# Side-chain swaps in an antibody Fv against a 2-iminobutanoate/2-iminopropanoate deaminase

The target was 2-iminobutanoate/2-iminopropanoate deaminase from the Terrabacteria group.

Target sequence: MKKLLKSSKAPKAIGPYSPAIEVEGFKKIIFLSGQIPLDPETGEMVGVDIKEQAKRVLLNIQALLEEINLSLENVVKNTVFLTNLQDFSDFNEVYKEFFKEIYPARTTIEVKGLPRGSLIEIESIAVEF

Starting Fv, numbered sequentially along each chain: VH: QVQLQQSDAELVKPGASVKISCKASGYTFTDYFYHWVKQKPEQGLEWIGYIDPEFGRTKYNEKFKGKATLTADKSSSTAYMQLNSLTSEDSAVYFCKMSASKYWGQGTTLTVSS VL: DIVMTQSQKFMSTSLGNRVSVTCKASQNINEGLAWFQQKPGQSPKTLIYSADTRVSGVPDRFTGSGSGTDFTLTINNVQSEDLAEYFCQQRYTYPVTFGGGTKLEIK

The two are predicted to dock like this:
Amino acid sequence: MKKLLKSSKAPKAIGPYSPAIEVEGFKKIIFLSGQIPLDPETGEMVGVDIKEQAKRVLLNIQALLEEINLSLENVVKNTVFLTNLQDFSDFNEVYKEFFKEIYPARTTIEVKGLPRGSLIEIESIAVEF
Amino acid sequence: QVQLQQSDAELVKPGASVKISCKASGYTFTDYFYHWVKQKPEQGLEWIGYIDPEFGRTKYNEKFKGKATLTADKSSSTAYMQLNSLTSEDSAVYFCKMSASKYWGQGTTLTVSS
Amino acid sequence: DIVMTQSQKFMSTSLGNRVSVTCKASQNINEGLAWFQQKPGQSPKTLIYSADTRVSGVPDRFTGSGSGTDFTLTINNVQSEDLAEYFCQQRYTYPVTFGGGTKLEIK
């Protein structure tokens, strides 16, 4: 069971993430490699701006989970790497369209660079119950 | 196979509007952004804008704001571009392009003539 | 907007020769450059993206090079089917912009 964990003695969430996710009674844990916005057929970078690239990354994560009859609802943790934190607001707009409450726990950081010159990479952990 | 099929050539009068269609097949329509490109003879290519058909989000080249309106219909897997207040400067070939680099529509020739 | 300049509008060569098409950006675009081939009456076809990465199915004789502001498409061992116009496009920032094109003629 995936449960939101929060405390009055810790900051409340101010975006589409949970302060913590508690997991009990599960069958599998799935560790996904970090996804960058490559087209699965051609291997080409999809998109110029963060909104295009974030959508492709999230679709790649979704496709991997669908291979085992899971969905993005099974994701419990996302680690988000951006090359420019000025993209954070636009990234969040796309992210909110793919995830719903109860949101995964999330870390977002700025890095100097990502593979293939991508603007974004997301590493996910999912759970089958 | 992935295919982008555009609507037929149009001959229209100045001041009119036209709506060009781009029907996607062989792939999940909402997984990609659809871009529109204008090509005039001897003047090359210009990017008009894109649409995300999943959510209807658009981005426009400032040059084409007010001239072009991008829409999409998920049920028919079709992207649309409407061009308003047509002048002879709008006569061109218009391409739709899926955000993946190799999939272009065949082009739609627009002729604006009085 | 980023201006992409292809200073050579026309180039003429013979079968088997090597030709280079150049493209200059008005500011740094890193490796955010694509090359397109367009034959008369056809839609453009992408040859190279990210400055030097060949699209699947494009012959090895097409190579891209450069970064920053100066880019080159090199066609080795030119074949008759290479008769086309070649465009560069920056994909670094919106609005994405194209070069004016270079028409390759084969003598």

All structures and changes in binding described here were computed, and none was measured.

## VL T93Q

In silico, VL T93Q did not alter affinity for the target. The threonine, in CDR-L3, only grazed V48 in a target loop, and the longer glutamine did the same. Its amide found no hydrogen-bonding partner on the target, and the starting design remained the current lead.

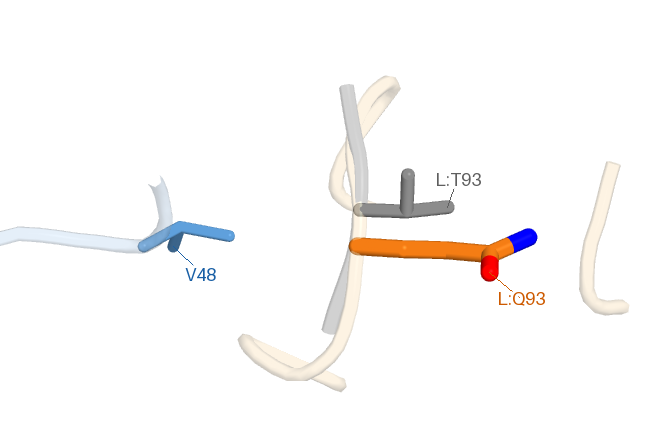
VL T93Q near target V48, with the old side chain in gray, the new one in orange and the target in blue. These views use one predicted model apiece and draw its polar contacts as dashes; only those that persist from model to model count as bonds in the text.

## VL G32K

Computed against the current lead, VL G32K was positive for binding. The glycine in CDR-L1 had made no lasting contact with the target, whereas lysine reached a loop and hydrogen-bonded to the backbone of target G117. A long, flexible side chain ending in a hydrogen-bond donor suits an exposed backbone carbonyl. The gain probably came from adding this link without giving up another, and the mutant became the current lead.

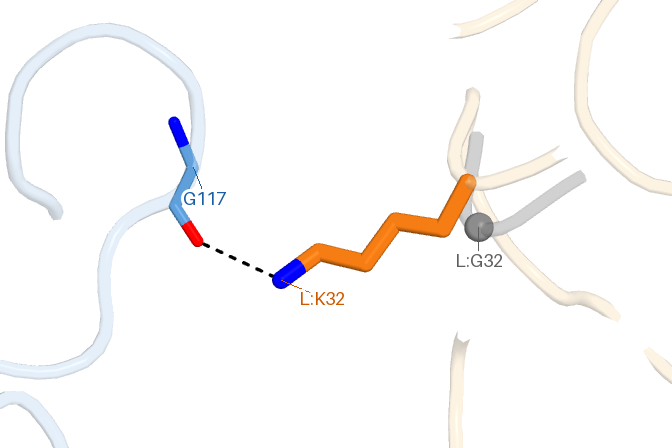
VL G32K beside target G117.

## VL Y94F

Upon the VL Y94F swap, the complex was predicted to form as readily as before. This CDR-L3 tyrosine lay against target V48, D49 and E52 and hydrogen-bonded to E52. Phenylalanine, lacking the hydroxyl, lost that bond but rested against the same residues. The hydroxyl therefore appeared dispensable as long as the ring stayed seated. The current lead kept its tyrosine.

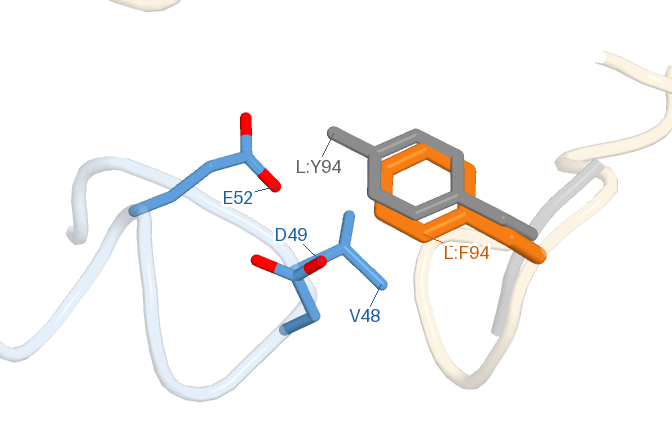
VL Y94F with target V48, D49 and E52.

## VL T93V

VL T93V seemed to leave predicted affinity intact. Valine has nearly the shape of threonine, with a methyl in place of the hydroxyl, and it brushed target V48 just as lightly. Since neither a longer polar residue nor a nonpolar one had made a difference, this position probably lay too far toward the edge of the interface to matter much. The swap was not kept.

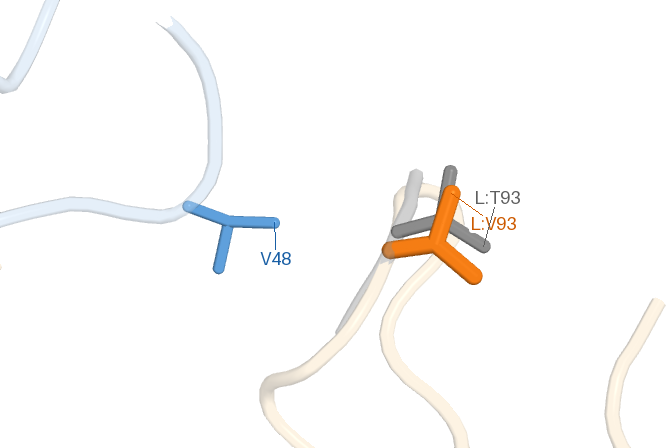
VL T93V near target V48.

## VL Y94W

In silico, VL Y94W lowered affinity for the target. Tryptophan still lay against target V48 and D49, but it lost both the packing and the hydrogen bond that tyrosine had made with E52. Elsewhere, VL R91 lost its salt bridge to target E44, while VL Y49 picked up a contact with target M45.

Phenylalanine had shown that the hydrogen bond alone could be spared. The likelier problem was that the bulky indole left E52 altogether and disturbed the neighboring part of CDR-L3. The current lead stood.

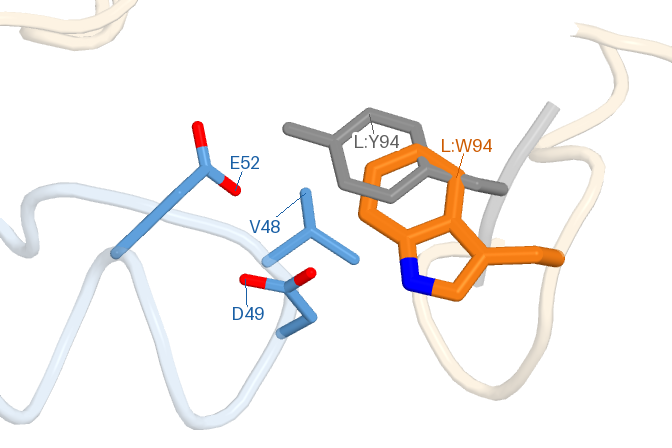
VL Y94W with target V48, D49 and E52.

## VH R57W

Compared with the current lead, VH R57W was computed to be strongly positive for binding. The CDR-H2 arginine had formed salt bridges with target E93 and E97, but it also sat close to the like charge of target K51. Tryptophan settled against K51, V94 and E97 on the target's helices and hydrogen-bonded to E93. The rest of the loop engaged further as well: VH E54 formed a salt bridge with target K55, VH F55 met target F98, and VH K59 paired with target D49.

The patch looked acidic, yet it also offered a valine and the aliphatic stems of charged side chains. A neutral indole could cover that surface and still donate a hydrogen bond, without repelling K51. These effects, with the closer fit of CDR-H2, plausibly outweighed the lost arginine salt bridges. The mutant, carrying VL G32K and VH R57W, became the current lead.

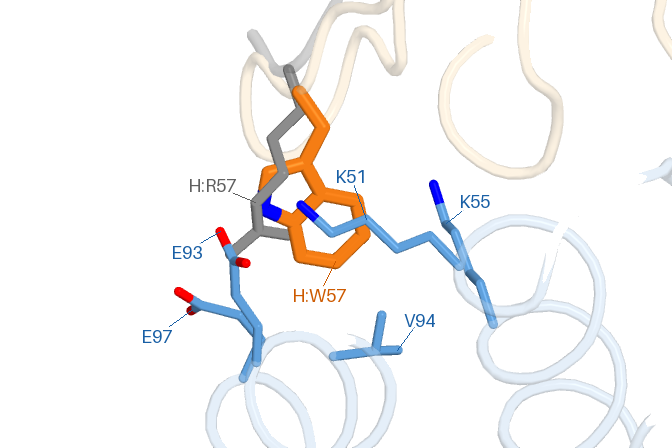
VH R57W among target K51, K55, E93, V94 and E97.

## VH D31Y

With VH D31Y in place, the modelled complex formed about as readily as that of the current lead. The CDR-H1 aspartate had rested against target L59, and tyrosine did likewise. An aromatic ring would ordinarily be a better neighbor for leucine than a carboxylate, but it gained no new partner here and brought no evident benefit. The aspartate stayed.

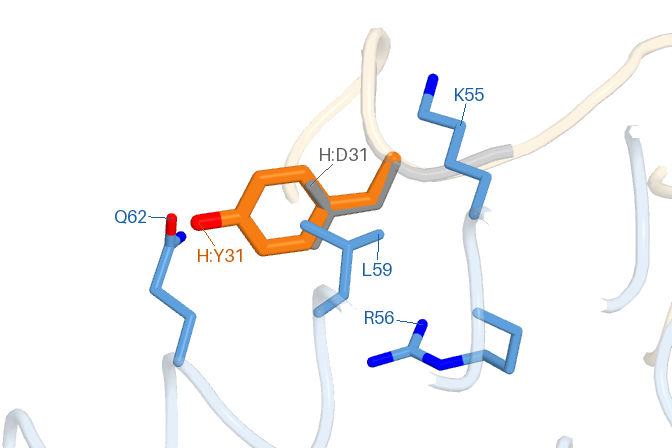
VH D31Y near target K55, R56, L59 and Q62.

## VH S99E

VH S99E appeared to leave computed affinity unchanged. The CDR-H3 serine had only skimmed target V46, G47 and E52. Glutamate made firmer contact with V46 but brought a negative charge close to E52. The salt bridge from VH E54 to target K55 and the hydrogen bond from VH W57 to target E93 also disappeared. Better packing may have offset these costs, and the swap was not carried forward.

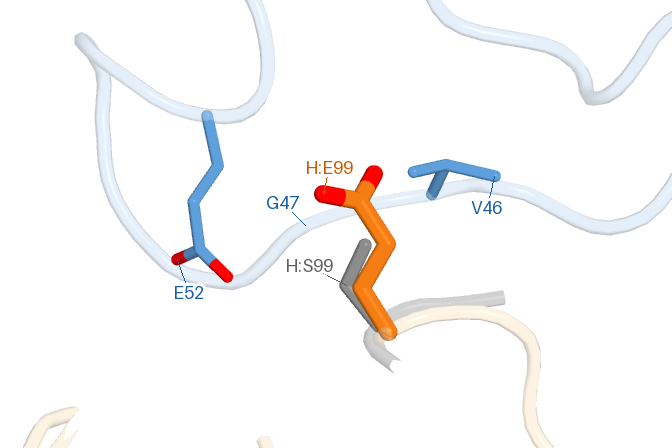
VH S99E with target V46, G47 and E52.

## VL Y94H

In silico, VL Y94H made no real difference to affinity. Histidine kept the contacts with target V48 and D49 and the hydrogen bond to E52, although the smaller ring no longer lay against E52. VH W57 lost its hydrogen bond to target E93.

Taken with the phenylalanine and tryptophan mutants, this suggested that position 94 needed a modest-sized ring that stayed engaged with E52, either by packing or by hydrogen bonding. Tyrosine did both and was retained.

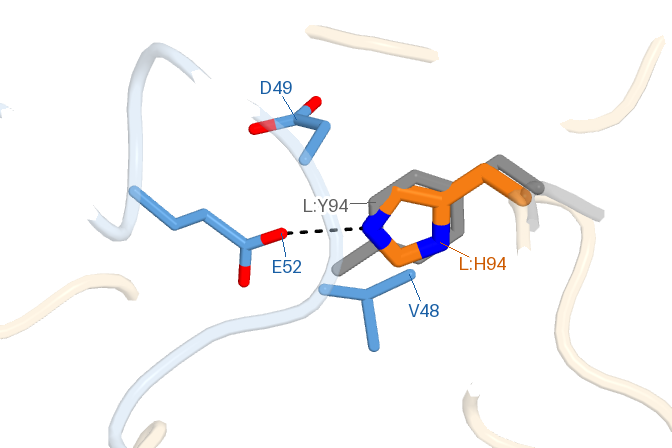
VL Y94H with target V48, D49 and E52.

## VL R91Q

Set against the current lead, VL R91Q was flat for computed binding. The CDR-L3 arginine had formed a salt bridge with target E44 and leaned on V48, and glutamine preserved only the V48 contact. The hydrogen bonds from VH W57 to target E93 and from VH Y103 to target E41 were also lost.

The contacts did not explain why these losses cost so little. They did suggest that the broken E44 salt bridge was not enough to account for the earlier VL Y94W result. Arginine was kept.

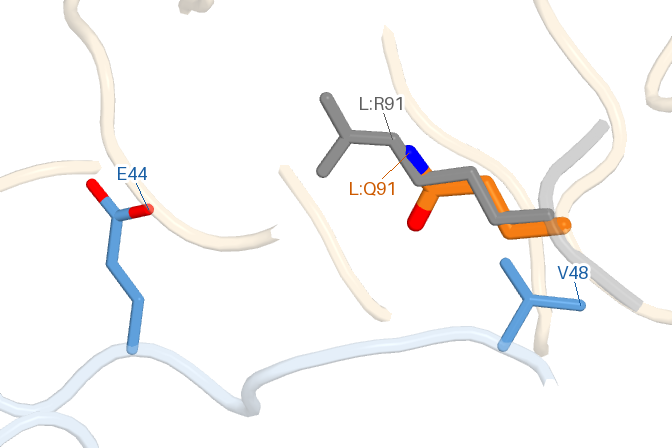
VL R91Q with target E44 and V48.

## VH Y27K

Upon VH Y27K, the complex was expected to form about as readily as before. The CDR-H1 tyrosine had lain at the fringe of target D39 and E41. Lysine suited this acidic loop and made a salt bridge with E41, but nearby VH Y32 lost its hydrogen bond to D39. One polar link had apparently been traded for another, and the current lead did not change.

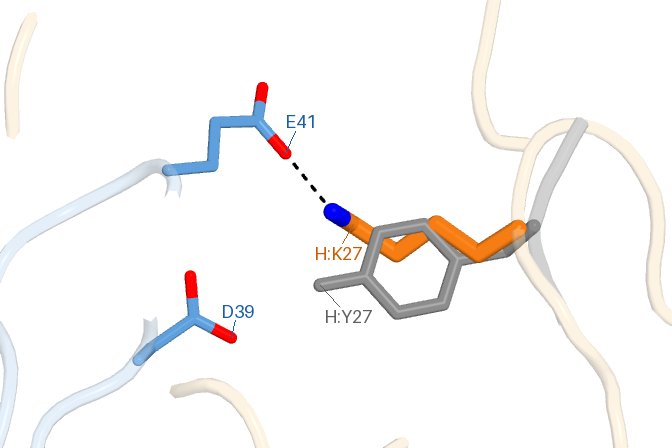
VH Y27K near target D39 and E41.

## VL V96F

VL V96F seemed to diminish predicted affinity. Both valine and phenylalanine at this CDR-L3 position touched target V48, so the ring acquired no new partner. Meanwhile VL Y94 no longer lay against target E52, VH K59 lost its salt bridge to target D49, and VH W57 lost its hydrogen bond to target E93. The larger side chain probably crowded a site that valine already filled, displacing contacts in both chains. The mutant was dropped.

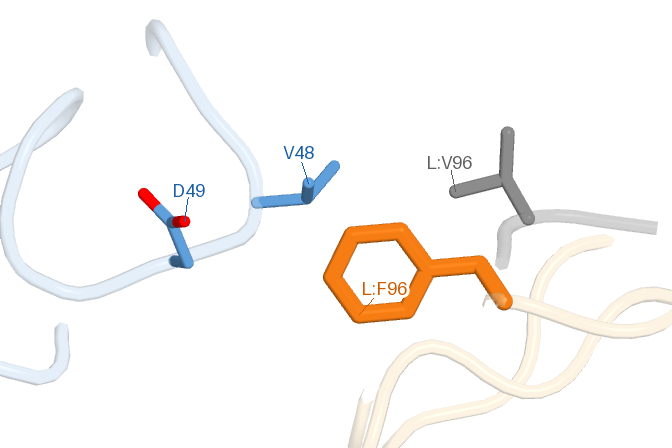
VL V96F beside target V48 and D49.

## VH A100H

In silico, VH A100H left affinity for the target about where it was. The CDR-H3 alanine had made only glancing contact with target D39 and E44. Histidine sat more firmly against D39 but formed no hydrogen bond or salt bridge with it. The acidic loop evidently had room for a larger residue without rewarding this one, and alanine stayed in the current lead.

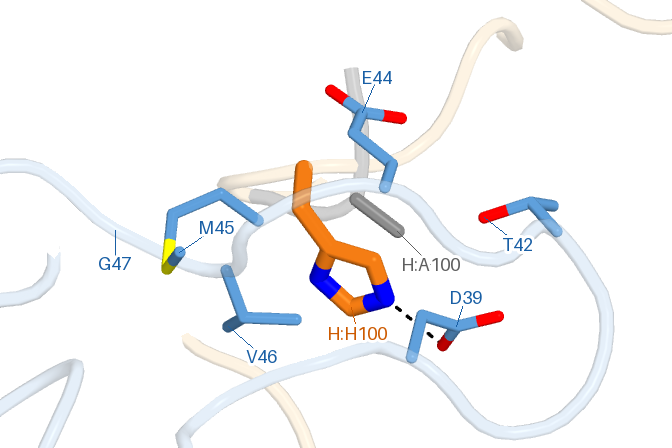
VH A100H beside target D39, T42, E44, M45, V46 and G47.

## VH K102N

The computed outcome for VH K102N was flat relative to the current lead. Neither lysine nor asparagine at this CDR-H3 position held a contact with the target, but the neighboring residues responded. VH A100 came to rest against target V46, while VH S101 and VH Y103 lost their hydrogen bonds to target E44 and E41, respectively. The loop may have shifted to a similarly favorable arrangement. The swap was not adopted.

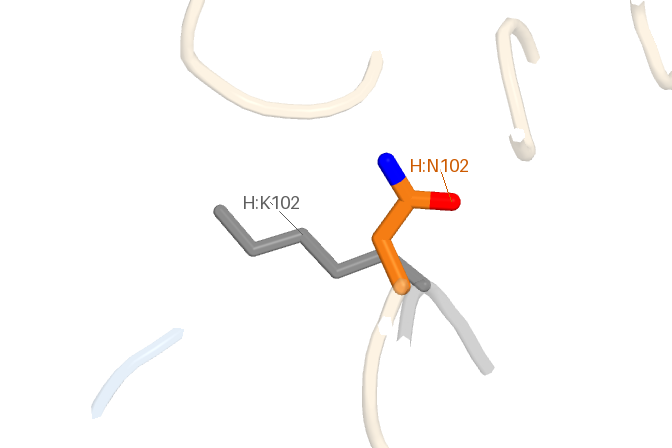
VH K102N, with no target residue close enough to be drawn.

## The resulting design

The best design carried VL G32K and VH R57W. It was predicted to bind far better than the starting Fv, and its interface was modelled with confidence.

Final Fv: VH: QVQLQQSDAELVKPGASVKISCKASGYTFTDYFYHWVKQKPEQGLEWIGYIDPEFGWTKYNEKFKGKATLTADKSSSTAYMQLNSLTSEDSAVYFCKMSASKYWGQGTTLTVSS VL: DIVMTQSQKFMSTSLGNRVSVTCKASQNINEKLAWFQQKPGQSPKTLIYSADTRVSGVPDRFTGSGSGTDFTLTINNVQSEDLAEYFCQQRYTYPVTFGGGTKLEIK

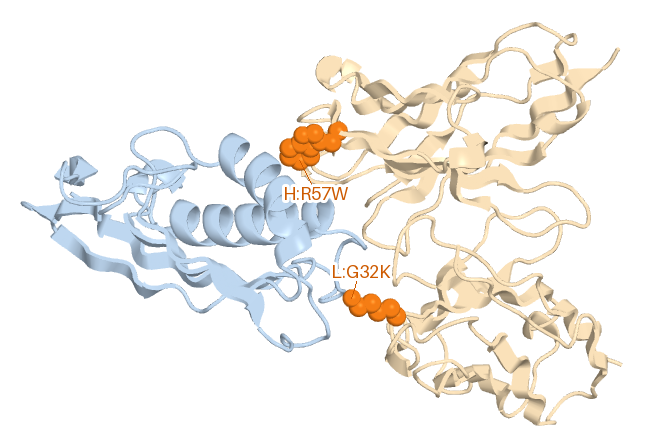
The whole final complex, with the target in pale blue, the Fv in pale orange and the side chains that differ from the start as orange spheres.

## What the predictions favored against this target

The predictions most strongly favored tryptophan at VH 57, a large, neutral ring covering target K51, V94 and E97. They also favored lysine at VL 32, a long donor able to reach the backbone of target G117.

Around target V48, D49 and E52, the preference was for tyrosine, phenylalanine or histidine at VL 94 and compact valine at VL 96. The rest of the modelled core was never varied, so its individual contributions remained untested. There, VH F33, H35 and Y50 met target E52, the acidic VH D52 and E54 paired with target K55, and VH K59 paired with target D49.

The target loop bearing D39, E41 and E44 accepted hydrogen bonds from VH Y32, Y103 and S101 and a salt bridge from VL R91. Individual polar links there could be lost or exchanged with little predicted effect, and swaps at VL 93 and VH 31 offered no gain. The features to avoid were extra bulk at VL 94 or VL 96 and, by inference, a positive charge at VH 57 next to target K51.